# Reading a Patchwork Surface: An Antibody Against a Bacterial Aminopeptidase

Some binding sites offer one deep greasy pocket. This one is a patchwork. Short stretches of helix and loop bring together acidic side chains, a few arginines, a tyrosine, some leucines, and several glycines and alanines that have almost no side chain to hold. A binder has to match charges without bringing like charges together, find grease where there is some, and use the target's backbone where side chains run out.

The target is an aminopeptidase from Gammaproteobacteria, possibly a single domain of it. Aminopeptidases trim amino acids from the front end of peptides and proteins. The binder is an antibody Fv, made of a heavy and a light variable domain. Every structure and every outcome below was computed, and nothing was tested at the bench, so real binding remains unknown.

Target sequence: MGVSQPAKFGEDWSDERVRGYLDRQPPAGDNADFHVLYTAYKHMRADDFARFLGYFLEAGRDIEARNADGQRLRDVIASHPQSAAFVQLLDDTAA

Starting antibody: VH: QVQLQQSGPELVKPGVSVKISCKASGYTFTDYAMYWVKQRPGQGLEWIGWIPPANGDTKYNEKFKGKATLTADTSSSTASMQLSSLTSEDSAVYFCARGEGAAMSYWGQGTSVTVSS VL: DIVLTQSPASLAVSLGQRATISCRASESVTFSDFTLMNWYQQKPGQPPKLLIYRASDLQSGIPARFSGSGSRTDFTLTINPVEADDVATYYCQQYRKHPYTFGSGTKLEIK

Here is the predicted structure of the unmutated complex.
Amino acid sequence: MGVSQPAKFGEDWSDERVRGYLDRQPPAGDNADFHVLYTAYKHMRADDFARFLGYFLEAGRDIEARNADGQRLRDVIASHPQSAAFVQLLDDTAA
Amino acid sequence: QVQLQQSGPELVKPGVSVKISCKASGYTFTDYAMYWVKQRPGQGLEWIGWIPPANGDTKYNEKFKGKATLTADTSSSTASMQLSSLTSEDSAVYFCARGEGAAMSYWGQGTSVTVSS
Amino acid sequence: DIVLTQSPASLAVSLGQRATISCRASESVTFSDFTLMNWYQQKPGQPPKLLIYRASDLQSGIPARFSGSGSRTDFTLTINPVEADDVATYYCQQYRKHPYTFGSGTKLEIK
């Protein structure tokens, strides 16, 4: 895993940069799969997040992972502004 | 070379529990998830669940919740599965397997569990 | 659960000929451009051995006479040419969603 370069304005992230988010370490006590999903959500545009979810599934990771409050990422972001595309992607992944 | 060495065959009475161990060598144990798979004679393969050894965020096939308990001991590089309240339906060969992601690329030799009635 | 149905349940193939094994999923195992299907070989008394991942990618150390194809719900494992060492049972396995499931198996014999 290398250090990702910031994307230029309007430019899609490289596959290596997107895949690298699978390796983000959670705070102690947090579910690792939830952590990488949330971290990717916070930093990626929807198109990059879609590719991330493919790599996430290939890595055997759990789309139903829950945080300490028992919430999936889908549950956490459902009320966030501008989250509709991400919610759809999470629903498509779980389906 | 990656090796997964499972504990030996078990012949047990109904109603008891058994613990199958899977000792890993030849790689960094905490870098890969360990999968567990059941195979009954003449029947195919069933995914039991998996455990990432670094954090223990174990996932189970719903069919095996309450039956199987997966653990990992990072100090000994050993993954284990406990099977509880054994019945004849639990007689099978059980495999541990290391994932390359969701692809199970290295397998233990299998542990035969026979539950005598 | 995604059910994987393999056909045929068994087949006999002459040495040097082509064997074709089908796996049909009860629902799509694709997500975007990702096809989440593996193939395994299992010989009697041995654990399964990974042959193909991502439906078509050959695992390291597996001979090129093994190939996989397919998308969504219909998948094929092809062995060409068949050699004596290929006598085994073959399983497909999906990892699109939990629980991961395996196909019913196809036993290959030499006639």

Residues are numbered sequentially along each chain. At each step, one or two swaps were made in the incumbent, the best design so far, and the result replaced it only if its predicted binding improved.

## Light F34R

The first swap replaced light F34, in CDR-L1, with arginine, and predicted binding became much weaker. The incumbent stayed. The phenylalanine had packed against target G54, Y55 and E58. The arginine still touched G54 and Y55, and it added a hydrogen bond to Y55 and a salt bridge with E58. It also sat near target R19, a like charge. The likely lesson is that new polar bonds did not repay the loss of an aromatic ring.

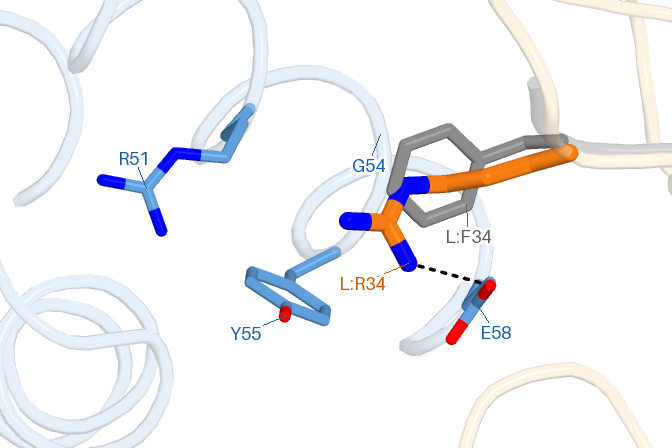
Light F34R, with the old side chain in gray, the new one in orange and target residues R51, G54, Y55 and E58 in blue. Throughout, dashed lines are the polar contacts of just the one model drawn; the text follows the consensus of the predictions, so the two can differ.

## Heavy G101I with light Y100R

This step joined a swap in CDR-H3, heavy G101I, to one in CDR-L3, light Y100R. Computed binding went down sharply, and the incumbent stayed. Heavy G101 had only grazed target E58, A59 and G60, while the side chain of light Y100 had hydrogen-bonded to the backbone of G60. Neither replacement could be placed with confidence. Isoleucine is far bulkier than glycine and may have crowded a tight spot, but the pair cannot be pulled apart.

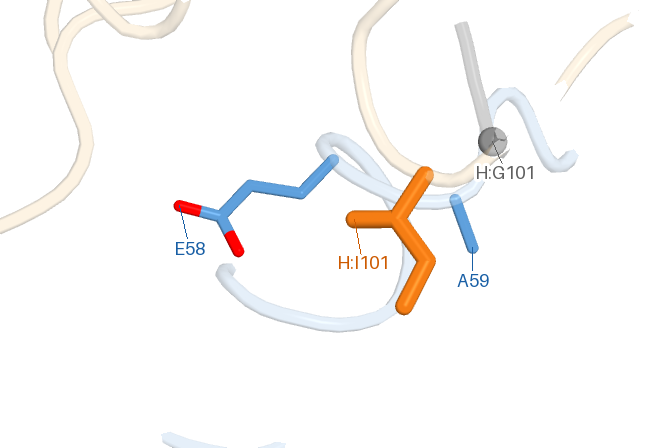
Heavy G101I laid onto the earlier design's pose, near target E58 and A59.

## Heavy A102N with light Y95M

Next came heavy A102N, in CDR-H3, together with light Y95M, in CDR-L3. The pair was predicted to destabilize the complex badly, so it was dropped. Heavy A102 had shared a backbone-to-backbone hydrogen bond with target E58, and light Y95 had packed against the same residue. With both changed, the model gave no trustworthy position for either. Two neighbors of E58 were altered at once, so the blame cannot be assigned.

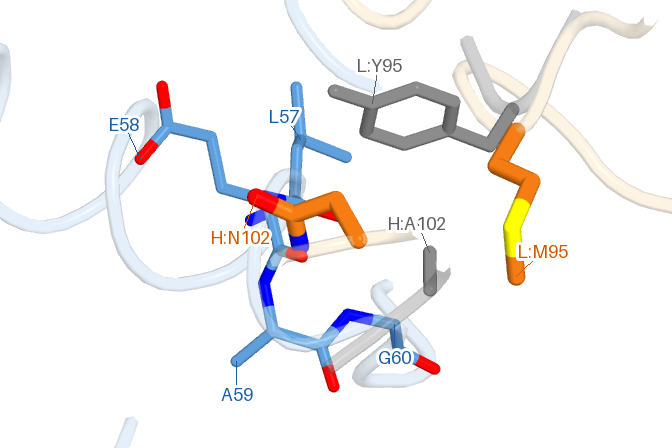
Heavy A102N and light Y95M laid onto the earlier design's pose, near target L57, E58, A59 and G60.

## Heavy D57A with heavy K59H

Two CDR-H2 residues changed here, heavy D57A and heavy K59H. Predicted binding was weaker, and the incumbent held its place. The aspartate had packed on target N31 and hydrogen-bonded to the backbone of A32; alanine made no steady contact. Histidine at 59 still packed on D62 and hydrogen-bonded to it, but the lysine's salt bridge was gone. Light H98 also lost its contact with D62. Both swaps removed a charged side chain, which probably mattered, though the share of each is unknown.

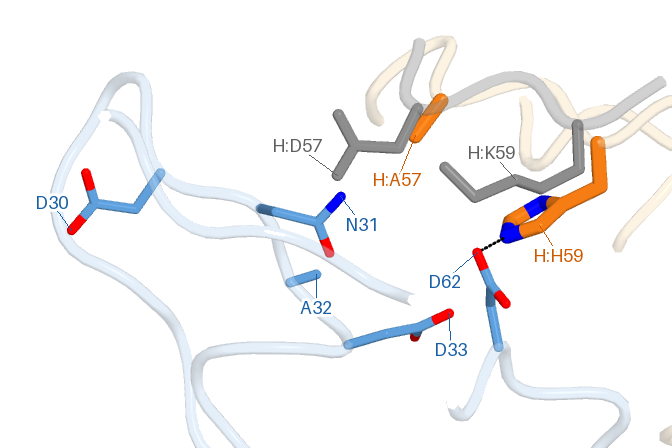
Heavy D57A and heavy K59H, with target D30, N31, A32, D33 and D62.

## Light H98F

At light position 98, in CDR-L3, phenylalanine replaced histidine. Predicted binding was stronger, and the new design became the incumbent. The histidine had packed on target D62 alone, while the phenylalanine packed on both R61 and D62. A larger aromatic face can lie against the carbon-rich part of an arginine, which may account for the gain.

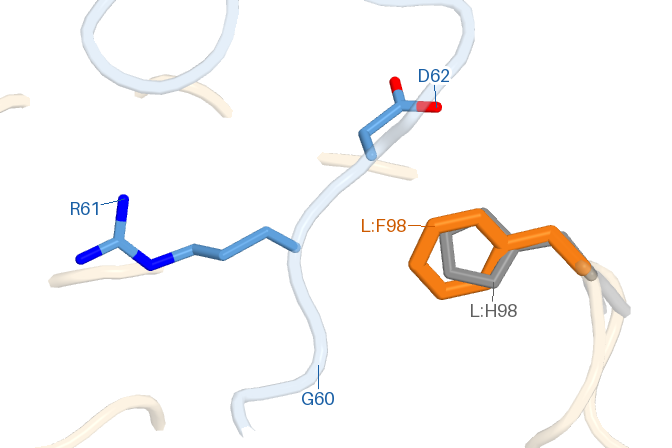
Light H98F, with target G60, R61 and D62.

## Heavy P52K with light K97R

Heavy P52K, in CDR-H2, was paired with light K97R, in CDR-L3. Computed binding went up again, and both swaps were carried forward. Heavy P52 had made no steady contact; the lysine formed a salt bridge with target D33, despite sitting near the like-charged R61. Light K97 had hydrogen-bonded to the backbone of A95, and the arginine reached the backbone of both A94 and A95 while packing on A95. Light F31 lost its contact with D92. Either swap could plausibly have helped, but they were never tried separately.

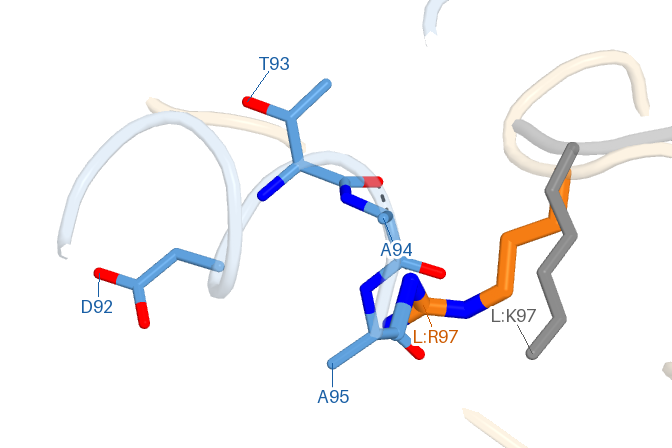
Light K97R, with target D92, T93, A94 and A95.

## Light Y95L with light F98L

Leucine then replaced two aromatic residues in CDR-L3, as light Y95L and light F98L. The pair was expected to hurt binding a great deal, and the incumbent remained. Light Y95 had packed on target E58, and light F98 on R61 and D62. The leucines only grazed L57 and D62, and heavy D57 lost its packing on N31. Smaller side chains without rings probably covered too little of this polar surface, although the step does not show which loss weighed more.

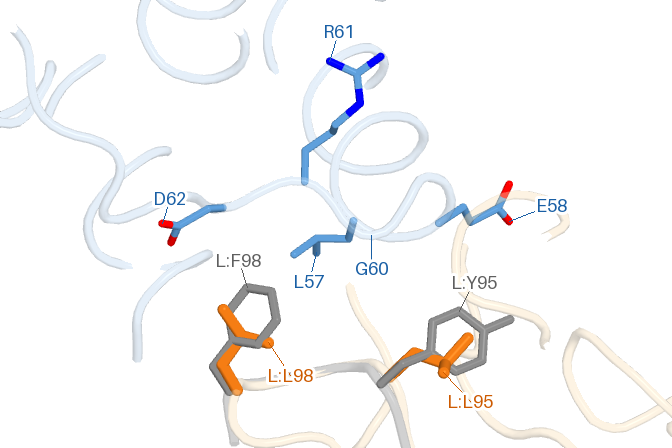
Light Y95L and light F98L, with target L57, E58, G60, R61 and D62.

## Light E27T with light R96N

Light E27T, in CDR-L1, was combined with light R96N, in CDR-L3, and predicted binding fell steeply. The incumbent stayed. Light E27 had merely brushed target A95, and threonine made no steady contact. Light R96 had done much more, hydrogen-bonding to the backbone of D92 and T93 and packing on T93. Asparagine, which is shorter, only grazed L57 and T93. Heavy K59 gained a salt bridge with E64, while heavy D57 lost its packing on N31. The contacts point toward R96, without proving it.

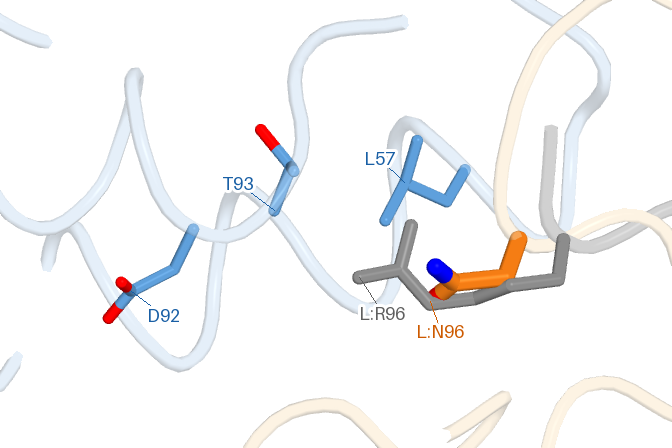
Light R96N, with target L57, D92 and T93.

## Heavy A54E

Heavy A54, in CDR-H2, became glutamate, and the prediction hardly moved. The incumbent was kept. Alanine had made no steady contact, and glutamate did little more than brush target Q25. A charge with no firm partner would be expected to add little.

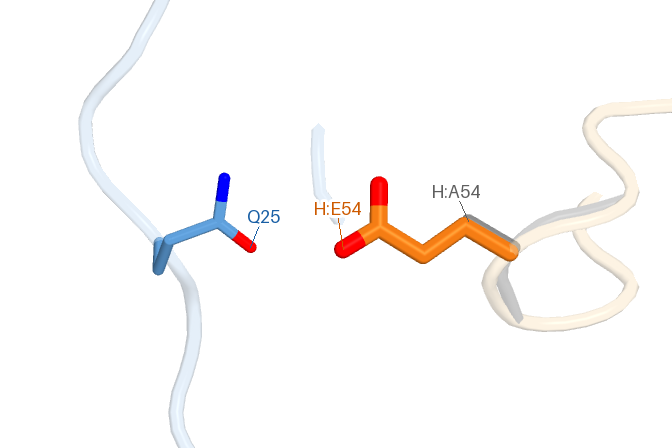
Heavy A54E, with target Q25.

## Heavy D57Y with light L36V

Heavy D57Y, in CDR-H2, came with light L36V, in CDR-L1. Together they were predicted to destabilize the complex severely, and they were not kept. Tyrosine still packed on target N31 and hydrogen-bonded to the backbone of G29 and N31, but the aspartate's bond to the backbone of A32 was gone. Valine kept the contact with E58 and lost the one with L57. Farther off, heavy W50 lost a hydrogen bond to the backbone of G60, and light F98 let go of R61. The damage was spread out, and no single cause can be named.

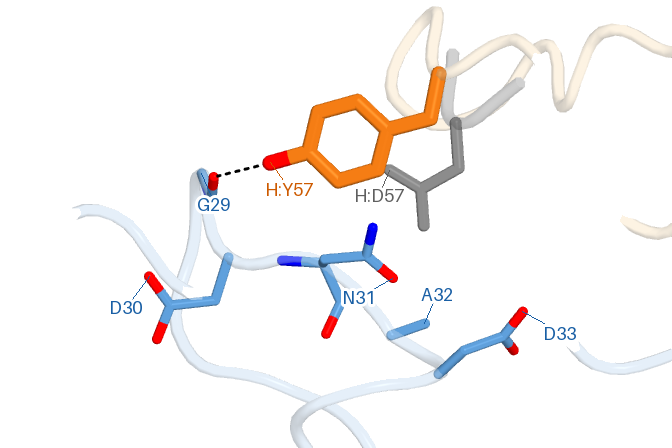
Heavy D57Y, with target G29, D30, N31, A32 and D33.

## Heavy A102Y

This time heavy A102, in CDR-H3, changed alone, to tyrosine. Predicted binding was far weaker, and the incumbent stood. The backbone-to-backbone hydrogen bond with target E58 disappeared, leaving light touches on E58 and A59. Heavy G101 gained a similar backbone bond with G60, but heavy W50 lost its own bond there. The large side chain may simply have been too big for the loop to keep its close approach.

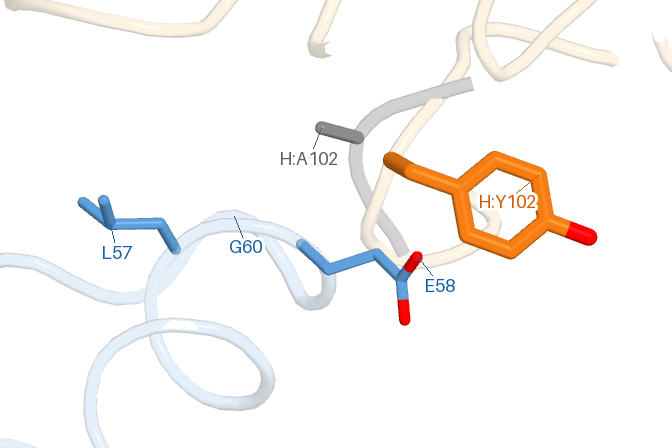
Heavy A102Y, with target L57, E58 and G60.

## Light F34T

Light F34 was revisited, with threonine in its place, and computed binding dropped heavily. The swap was rejected. Threonine still packed on target G54 and E58 but lost Y55, and light F31 picked up a contact with D92. A small, partly polar side chain seems a poor stand-in for the ring.

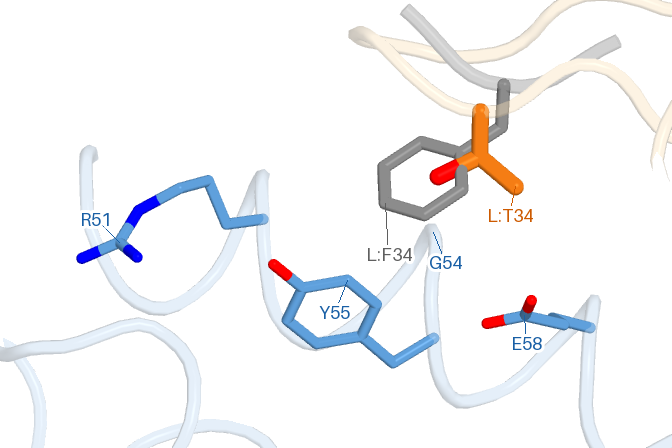
Light F34T, with target R51, G54, Y55 and E58.

## Light F34L

Leucine at the same light position was also expected to hurt, though less drastically than threonine or arginine. The incumbent stayed. Of the phenylalanine's three packing partners, only target G54 remained. Leucine is greasy but lacks a ring, which suggests that hydrophobic character alone is not enough here.

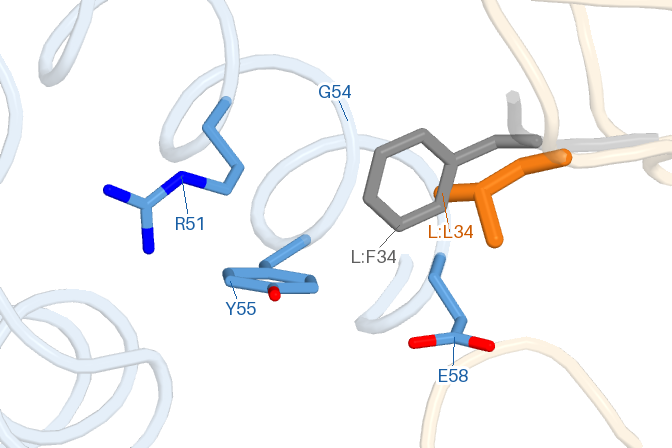
Light F34L, with target R51, G54, Y55 and E58.

## Light L36K

Light L36, in CDR-L1, became lysine, and predicted binding collapsed. The swap went no further. Leucine had packed on target L57 and E58, whereas the lysine could not be placed with confidence. Putting a charge where a greasy side chain had met L57 is a likely reason, even with acidic E58 nearby.

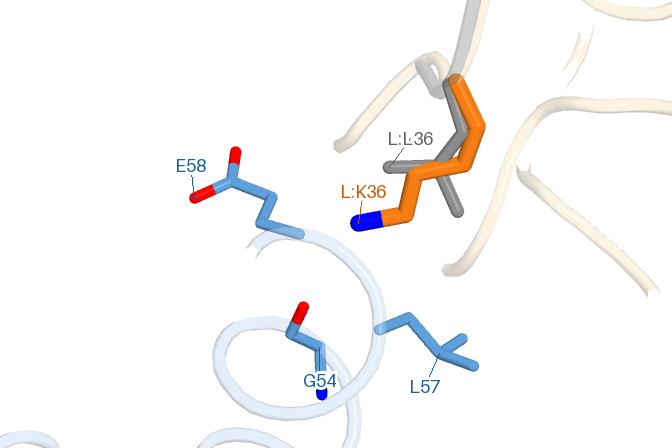
Light L36K laid onto the earlier design's pose, near target G54, L57 and E58.

## Light F98H

Light F98H put the starting histidine back into the improved design. The computed result was essentially level, so the incumbent was retained. Histidine packed on target D62 but not R61, while light Y100 gained a hydrogen bond to the backbone of G60. That new bond may have offset the lost packing. The earlier benefit of phenylalanine therefore seems to depend on its surroundings.

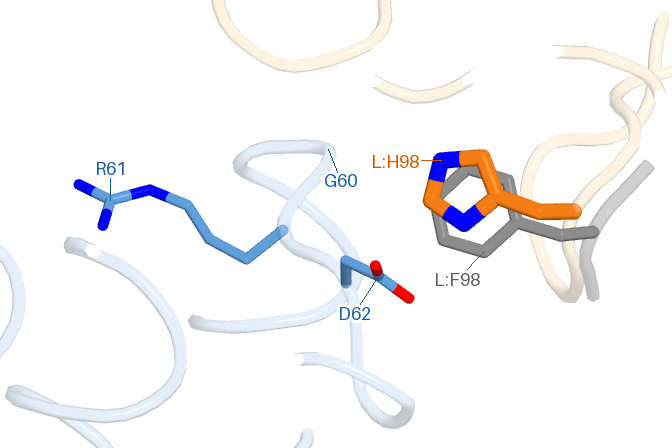
Light F98H, with target G60, R61 and D62.

## Light Y95N

Asparagine replaced light Y95, in CDR-L3, with no real change in predicted binding. The incumbent was kept. Tyrosine had packed on target E58, and asparagine only skimmed L57 and E58. The thinner contact did not register as a loss, so this tyrosine seems to contribute less than its packing suggests.

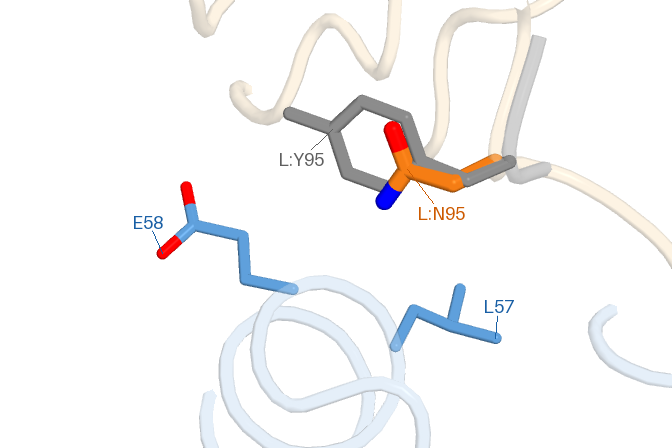
Light Y95N, with target L57 and E58.

## Heavy D57E with light R96L

Heavy D57E, in CDR-H2, was joined to light R96L, in CDR-L3. Predicted binding was much weaker, and the incumbent stayed. Glutamate kept both the packing on target N31 and the bond to the backbone of A32, but it sat near like-charged D33. Leucine lost the arginine's hydrogen bonds to the backbone of D92 and T93 and only grazed L57. Light R97 gave up its bond to the backbone of A95, though it packed on A94, and light F31 gained D92. The lost arginine bonds look like the larger change, but the swaps were not separated.

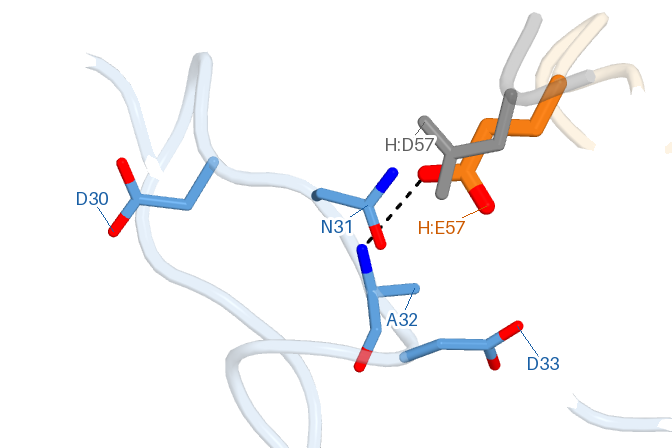
Heavy D57E, with target D30, N31, A32 and D33.

## The design that came through

The best design overall carries three swaps from the start: heavy P52K, light H98F and light K97R. Its predicted binding is far stronger than the starting antibody's, and the modelled interface is confident.

Final antibody: VH: QVQLQQSGPELVKPGVSVKISCKASGYTFTDYAMYWVKQRPGQGLEWIGWIKPANGDTKYNEKFKGKATLTADTSSSTASMQLSSLTSEDSAVYFCARGEGAAMSYWGQGTSVTVSS VL: DIVLTQSPASLAVSLGQRATISCRASESVTFSDFTLMNWYQQKPGQPPKLLIYRASDLQSGIPARFSGSGSRTDFTLTINPVEADDVATYYCQQYRRFPYTFGSGTKLEIK

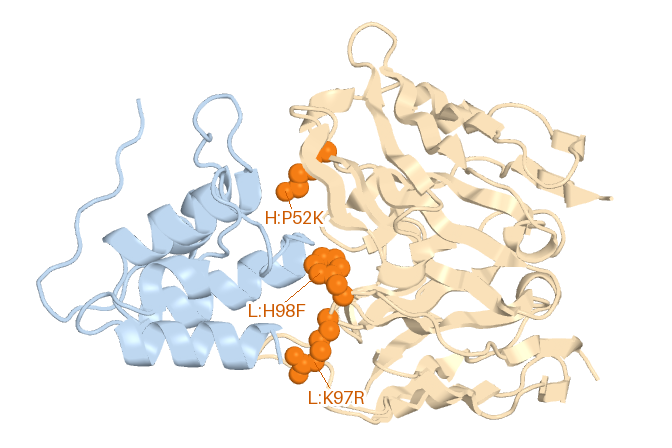
The whole final complex, with the target in pale blue, the binder in pale orange and the side chains that differ from the start as orange spheres.

## What this target wants from a binder

The clearest preference is at light position 34, beside target G54, Y55 and E58. The predictions favor phenylalanine there: arginine, threonine and leucine each lost as single swaps. Light 36, next to L57 and E58, favors a greasy leucine over a charged lysine; valine failed only in company, so it remains open. Heavy 102 favors a small alanine that lets the backbone meet E58. Tyrosine alone was costly there, and asparagine lost as part of a pair.

Other lessons are less certain. Heavy D57 lost in every pair that changed it, whether to alanine, tyrosine or glutamate, so keeping the aspartate near N31 and A32 is the cautious choice. The same goes for light R96, whose long, hydrogen-bonding side chain reaches the backbone of D92 and T93, and for heavy K59, which pairs with D62. A lysine at heavy 52, facing D33, and an arginine at light 97, reaching A94 and A95, were favored together.

There is also some freedom. Light 98 favors an aromatic side chain against R61 and D62, with phenylalanine at least matching histidine. Light 95 tolerated asparagine, and heavy 54 tolerated glutamate without gaining from it. What the predictions advise against is trading the ring at light 34 for charge or polarity, burying a charge at light 36, or adding bulk at heavy 102.